# Side-chain changes in a minibinder against a GCN5 family acetyltransferase

The starting design was a 64-residue minibinder, modelled with its first strand paired along a strand of the target, a GCN5 family acetyltransferase from Alphaproteobacteria. All structures and outcomes described here were computed from predictions of the interface, and none was measured.

Target sequence: MDLLIGRAAAPDDAYMPIWAPLLAFNQQAVGNAQGEPFALTITAPNDDKVLGGLWALSLWGSFYIGLVVAPEGARGQGLGTQLMAQAQAEAVARGCRSMWLDTYAFQARAFYERLGFSVFGQIDGPPPMFPRVFMQKLLPES

Starting design: SDDDDYFTITLYMFGPLDKDGNPPDEPALSVRLKADKDGKLTEESEKKHEEYRKEAEELSKKFR

Structure prediction before any mutation:
Amino acid sequence: MDLLIGRAAAPDDAYMPIWAPLLAFNQQAVGNAQGEPFALTITAPNDDKVLGGLWALSLWGSFYIGLVVAPEGARGQGLGTQLMAQAQAEAVARGCRSMWLDTYAFQARAFYERLGFSVFGQIDGPPPMFPRVFMQKLLPES
Amino acid sequence: SDDDDYFTITLYMFGPLDKDGNPPDEPALSVRLKADKDGKLTEESEKKHEEYRKEAEELSKKFR
């Protein structure tokens, strides 16, 4: 079989076509490989503009938080805590055994540590790289 | 009267992605909650949140 390597017209056009055969392989190997998304949006009163939020995906008993942002950084600590509390409640409701995320900001690490996350991995390197930490919180059984 | 010091937090629980990796068109469950700038829910929203969580737990069992 001859394989052709090409370039997609746009980056987003290639993601799903590549993901599909990976999904098929994983589904055949272990089942339930499709994942279940969760989203949380923060808006001002009577406004549809998203000011912050959280996006996550549960898969194979873990809850990956891929995006989290609070409105304006100064207020993010209180609303940030609420976002993470909702994520945990959702993960528990789904029967997940852990939550995990990655972050670049050193101050964000302290925030997640106060919420019970612990570092389990880190990518370091010389400038222009910034330390990237991977953090996990184990969840109580339901 | 209006309370301009609050945020709306909307939770969207989706069912599984399809075989092509696309999410469902509609969430399986959602709820709109009112919170102040410190993230504290109103008493009404706490009640709505409890109902959402009970329904979300039951709905999750259907996906498993």

Binder residues Thr8, Thr10, Tyr12 and Phe14 formed backbone hydrogen bonds with target Thr43, Thr41, Ala39 and Pro37, respectively. Between them, binder Phe7, Ile9 and Leu11 covered a hydrophobic surface that included target Phe38, Leu40 and Ile42. The loop after the strand followed target Gln34 to Pro37, while the binder's helix lay against the target helix bearing Gln86, Glu90 and Arg94.

1. Model output for Y52R indicated impaired binding relative to the starting design. Tyr52, on the binder's helix, had formed a hydrogen bond with target Glu90. Arginine could in principle pair with that carboxylate, but the variant could not be placed reliably on the target. A complementary charge was apparently no substitute for the phenol group, and tyrosine was kept.

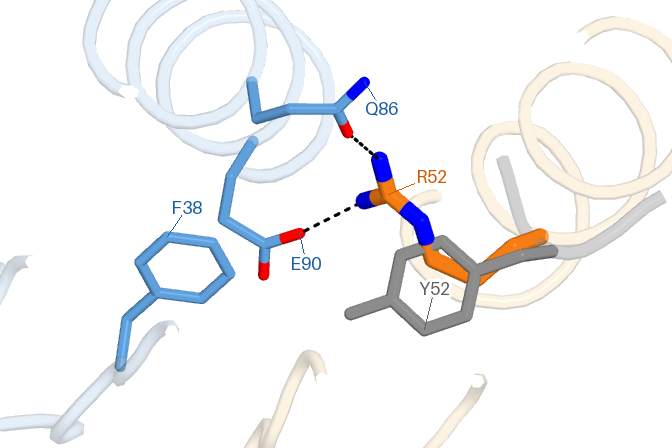
Y52R near target Phe38, Gln86 and Glu90, with the old side chain in gray, the new one in orange and target residues in blue. Here and below, any dashes link polar atoms that lie close in one sampled model; the discussion ignores those that don't recur across predictions.

2. The K19I variant's predicted grip on the target was tighter than before. In the binder's loop, Lys19 had only grazed target Trp19, Leu23 and Gln34, whereas isoleucine settled against Leu23, probably because a branched hydrocarbon suited that nonpolar patch. Nearby, binder Leu17 exchanged its contact with target Trp19 for one with Leu57, and binder Asp20 met target Met16. This variant became the current lead.

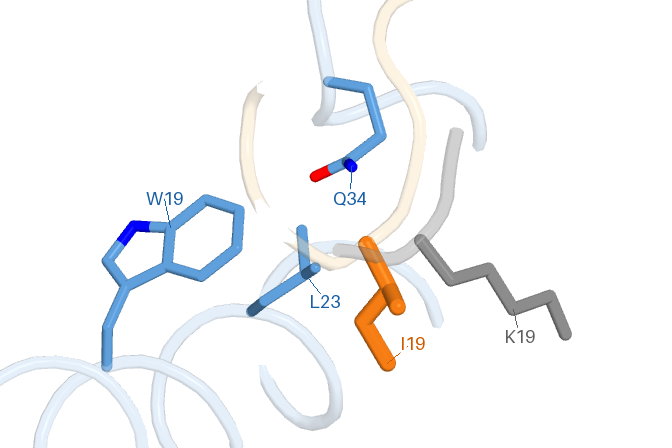
K19I beside target Trp19, Leu23 and Gln34.

3. With L17N, the binder was expected to bind far worse than the current lead. Leu17 had rested against target Gln34, Pro37 and Leu57 while its backbone bonded to Gln34 and Gly35. No dependable arrangement emerged with asparagine, which is similar in size but polar, suggesting that the loop relied on nonpolar packing here. The change was discarded.

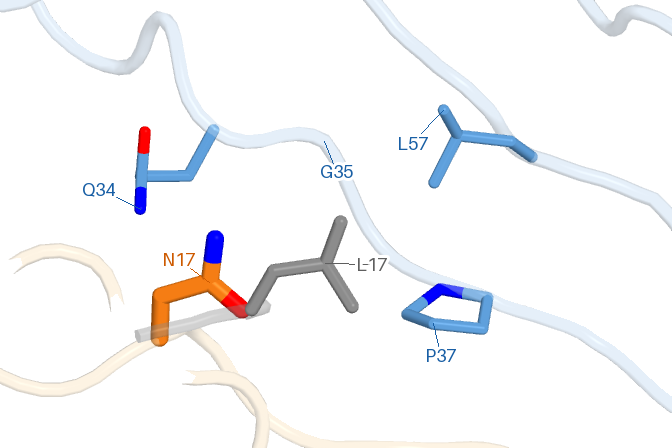
L17N laid onto the earlier design's pose, with target Gln34, Gly35, Pro37 and Leu57.

4. In terms of predicted binding, the P16R variant was severely impaired. Pro16, in the same binder loop, had lain against target Glu36. Although arginine offered that residue an opposite charge, the binder's position became uncertain. Proline, which restricts the backbone and may have held the loop in shape, was retained.

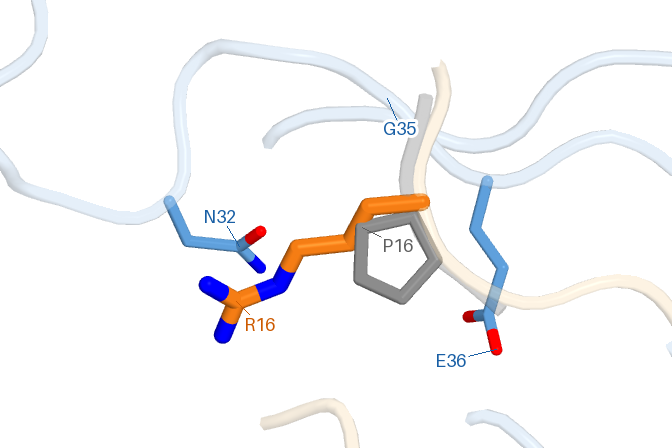
P16R with target Asn32, Gly35 and Glu36.

5. Modelling of Y52F gave greatly impaired binding. Phenylalanine preserved the ring of binder Tyr52 but lacked the hydroxyl that had bonded to target Glu90, and no trustworthy complex was obtained. Together with Y52R, this suggested that the site needed a hydrogen-bond donor presented on a rigid ring. Tyrosine again stayed.

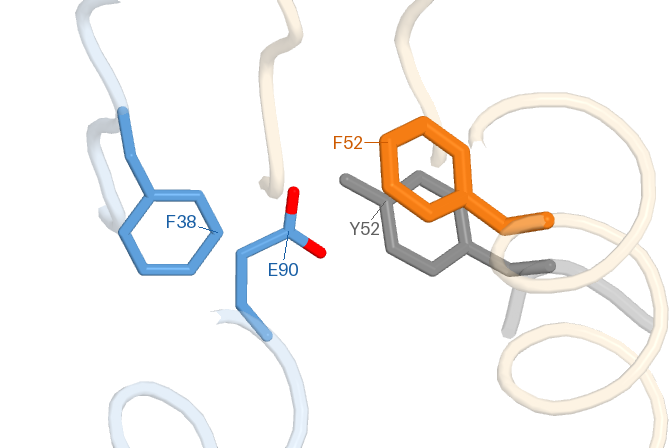
Y52F next to target Phe38 and Glu90.

6. The P16A variant's computed hold on the target was far looser than that of the current lead. With alanine replacing the proline that had touched target Glu36, the binding geometry was unresolved, and the change was dropped. Since a small neutral residue and a long charged one had both fared badly, loss of the proline ring was the likeliest shared cause.

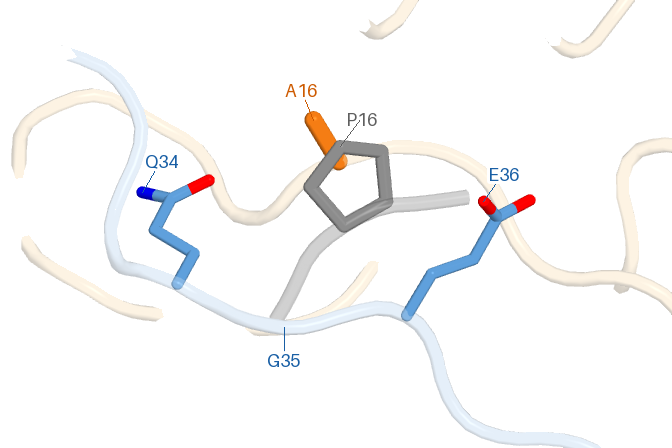
P16A alongside target Gln34, Gly35 and Glu36.

7. Once T8I was made, the binder was predicted to bind better. This position in the binder's first strand formed the same backbone hydrogen bond with target Thr43 before and after, so the contacts did not explain the gain. Isoleucine is well suited to strands and may have steadied the pairing. The current lead now carried T8I/K19I.

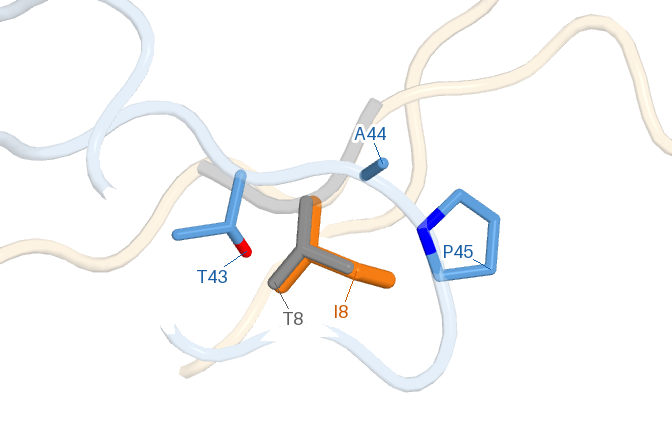
T8I with target Thr43, Ala44 and Pro45.

8. As for modelled binding, the I19K reversion was impaired. In the current lead, binder Ile19 contacted target Leu23 and bonded through its backbone to target Trp19. Lysine merely brushed this region, and binder Leu17 lost its contact with target Leu57. The result supported a nonpolar residue at this site, and Ile19 was kept.

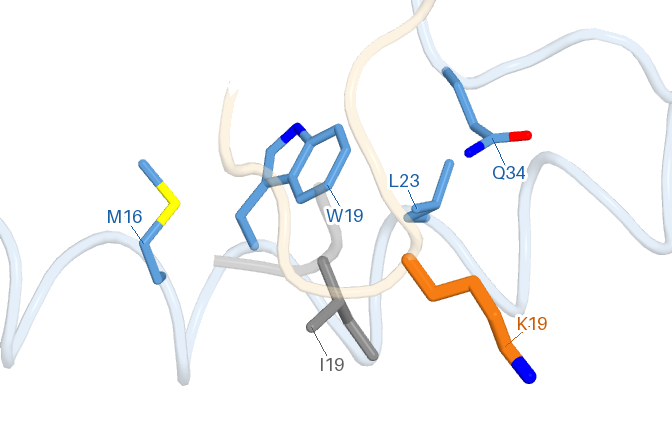
I19K among target Met16, Trp19, Leu23 and Gln34.

9. The prediction for D38P was sharply impaired binding. Asp38, in another binder loop, had made only glancing contact with target Gly78 and Leu79, yet the variant had no well-defined placement. Proline removes the backbone amide hydrogen and limits the available torsions, so it may have distorted the turn. It was not carried forward.

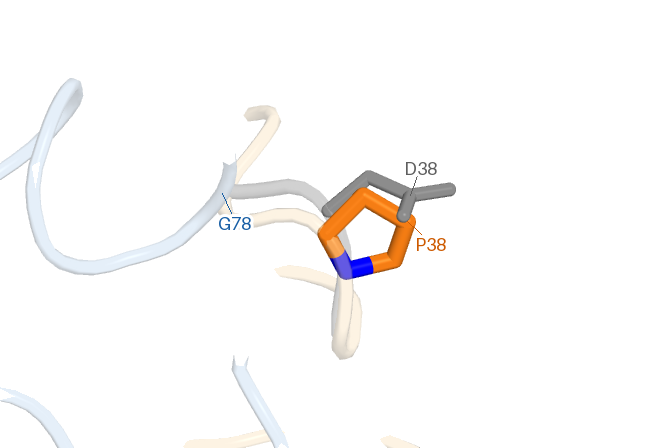
D38P near target Gly78.

10. The G39Y variant's expected grip was much looser than before. The backbone of binder Gly39 had formed a hydrogen bond with target Gln82, and with tyrosine the complex could not be modelled with confidence. The loop may have required a conformation favored by glycine, or lacked room for a ring so near the target helix. Glycine was retained.

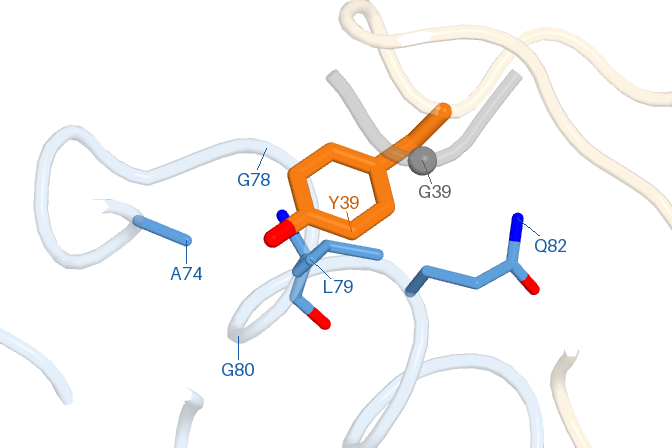
G39Y laid onto the earlier design's pose, with target Ala74, Gly78, Leu79, Gly80 and Gln82.

11. With L17F in place, the binder was computed to bind far worse. Binder Leu17 had fitted among target Gln34, Pro37 and Leu57, whereas phenylalanine yielded no reliable fit and was set aside. Read alongside L17N, this implied that hydrophobicity alone was insufficient and that the size and shape of leucine also mattered.

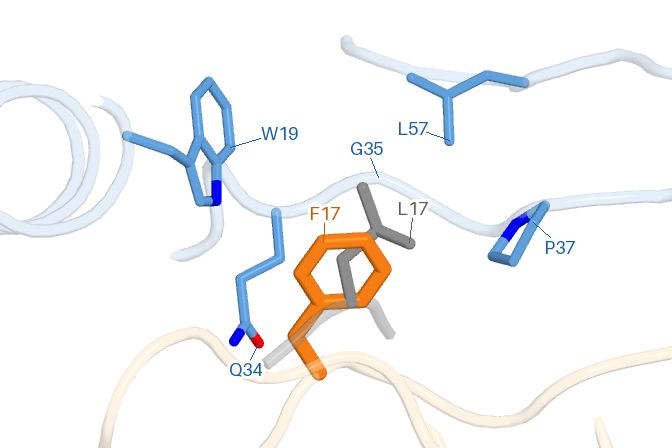
L17F with target Trp19, Gln34, Gly35, Pro37 and Leu57.

12. In predicted binding, the E57A variant was improved. Glu57, on the binder's helix, had scarcely reached target Ala93, whereas alanine sat against it. Binder Tyr52 added packing on target Glu90, binder Ser60 bonded to the backbone of target Arg94, and the backbone of binder Phe63 bonded to target Asn32. In exchange, binder Arg53 lost its hydrogen bonds to target Gln86 and its packing on Glu90. Removing a negative charge from the vicinity of target Ala93 and Glu90 may have let the helices settle together. The current lead became T8I/K19I/E57A.

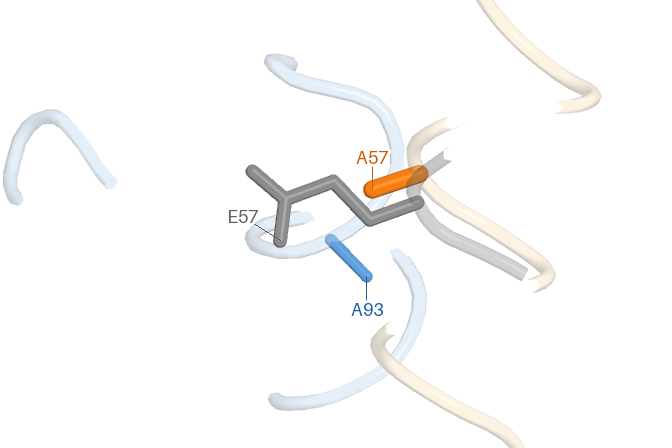
E57A opposite target Ala93.

13. Model output for A57K showed essentially unaltered binding. Lysine preserved the contact with target Ala93, presumably through its aliphatic stem, so a small side chain was not essential. Binder Asp38 gained a backbone bond with target Leu79 and binder Leu41 met target Gln82, while binder Phe63 lost its bond to target Asn32. With no net advantage, the current lead kept alanine.

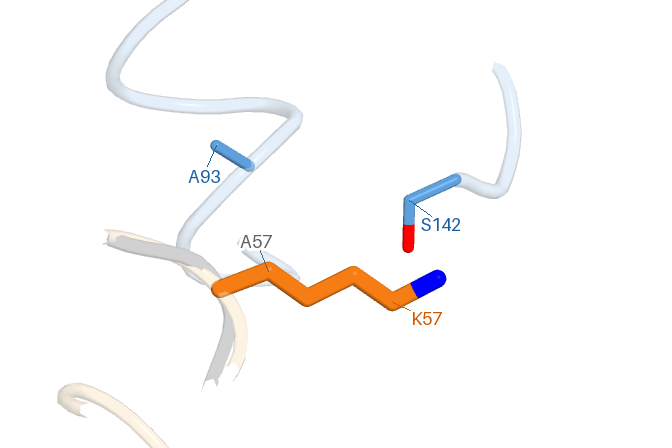
A57K with target Ala93 and Ser142.

14. The A57Y variant's modelled grip was looser than that of the current lead. Tyrosine still lay against target Ala93, but the hydrogen bond from binder Ser60 to the backbone of target Arg94 disappeared. A rigid ring may have been harder to accommodate between the helices than alanine or flexible lysine. Ala57 remained.

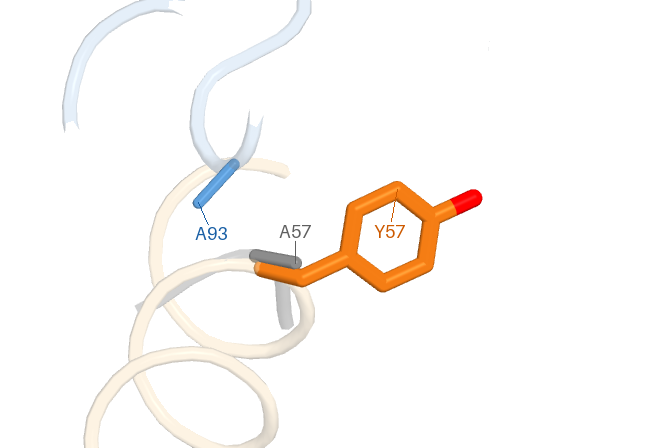
A57Y facing target Ala93.

15. When L11V was made, the binder was expected to bind worse. Valine, in the binder's first strand, touched target Phe38 and Leu40 as leucine had. Binder Phe7 and Leu41 gained contacts with target Pro71 and Gln82, respectively, but binder Pro23 parted from target Trp55 and binder Ser60 lost its bond to target Arg94. The shorter side chain probably filled the site less well and shifted the binder, and leucine was kept.

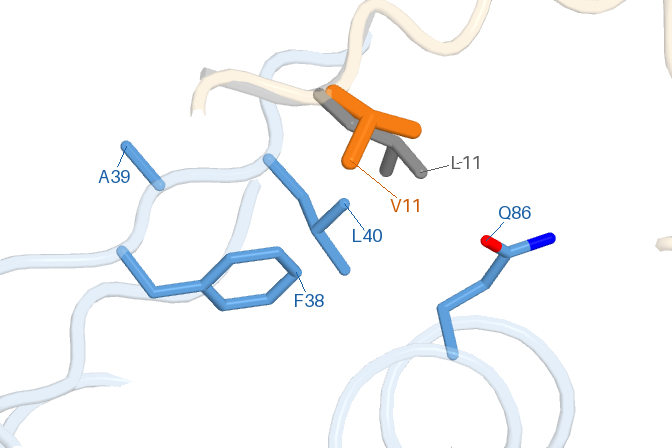
L11V with target Phe38, Ala39, Leu40 and Gln86.

16. In computed binding, the L33Y variant was heavily impaired. Both residues, on the binder's second strand, only skimmed target Gln86, and the differences lay elsewhere. Binder Phe14 and Ile19 lost their backbone bonds to target Pro37 and Trp19, respectively, and binder Leu17 moved from target Leu57 to Trp19, although binder Phe7 gained target Pro71 and Ala74. Tyrosine may have disturbed the binder's own packing and thereby its seating. The change was rejected.

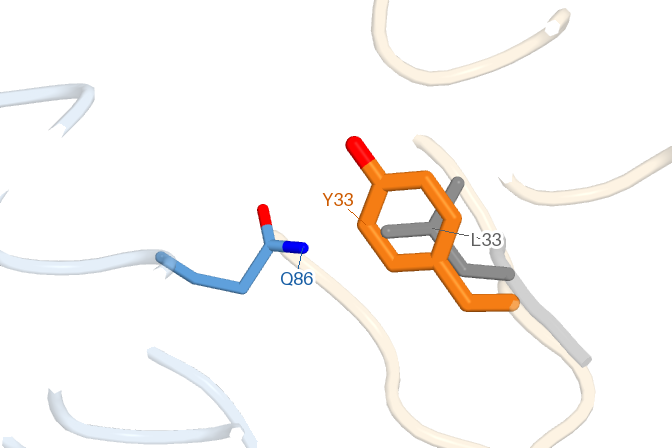
L33Y near target Gln86.

17. Modelling of I19K, now in the presence of E57A, indicated impaired binding. Lysine gave up the packing on target Leu23 and the backbone bond to target Trp19, and binder Pro23 lost contact with target Trp55. New contacts from binder Phe7 to target Pro71 and from binder Asp38 to target Leu79 evidently did not compensate. The preference for isoleucine thus held in this background too.

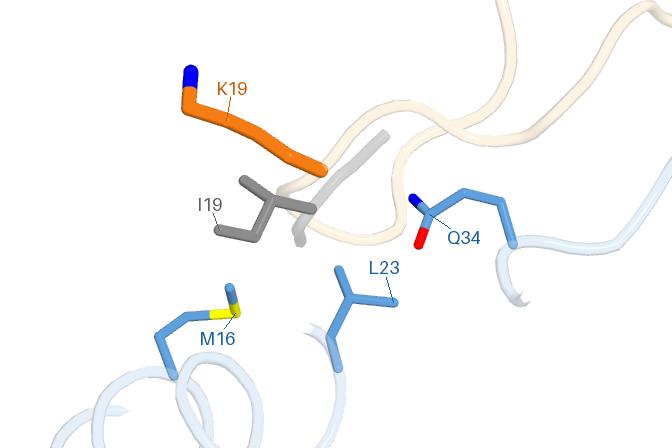
I19K with target Met16, Leu23 and Gln34.

The best design overall was T8I/K19I/E57A. It had a confidently modelled interface and was predicted to bind far better than the starting design.

Final design: SDDDDYFIITLYMFGPLDIDGNPPDEPALSVRLKADKDGKLTEESEKKHEEYRKEAAELSKKFR

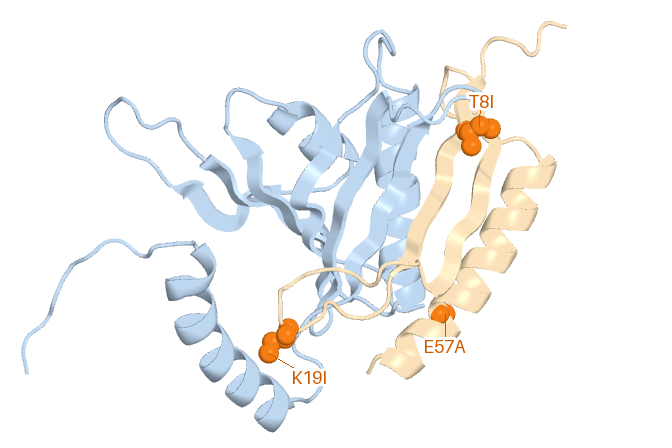
The whole final complex, with the target in pale blue, the binder in pale orange and the side chains changed by T8I/K19I/E57A as orange spheres.

For this target, the predictions favored a binder strand paired with target Pro37 to Thr43, with nonpolar side chains covering target Phe38, Leu40 and Ile42. On that strand, isoleucine was preferred to threonine at position 8, and leucine to valine at 11. The following binder loop did best with proline at 16, leucine at 17 and isoleucine at 19, the last reaching target Leu23. On the binder's helix, the predictions favored Tyr52 with its hydroxyl directed at target Glu90, and alanine or lysine at 57 against target Ala93.

They disfavored asparagine or phenylalanine at binder position 17, lysine at 19, glutamate or tyrosine at 57, and each tested replacement of Pro16 or Tyr52. They also argued against proline at 38 and tyrosine at 33 or 39, positions with little side-chain contact to the target that probably helped the binder keep its shape.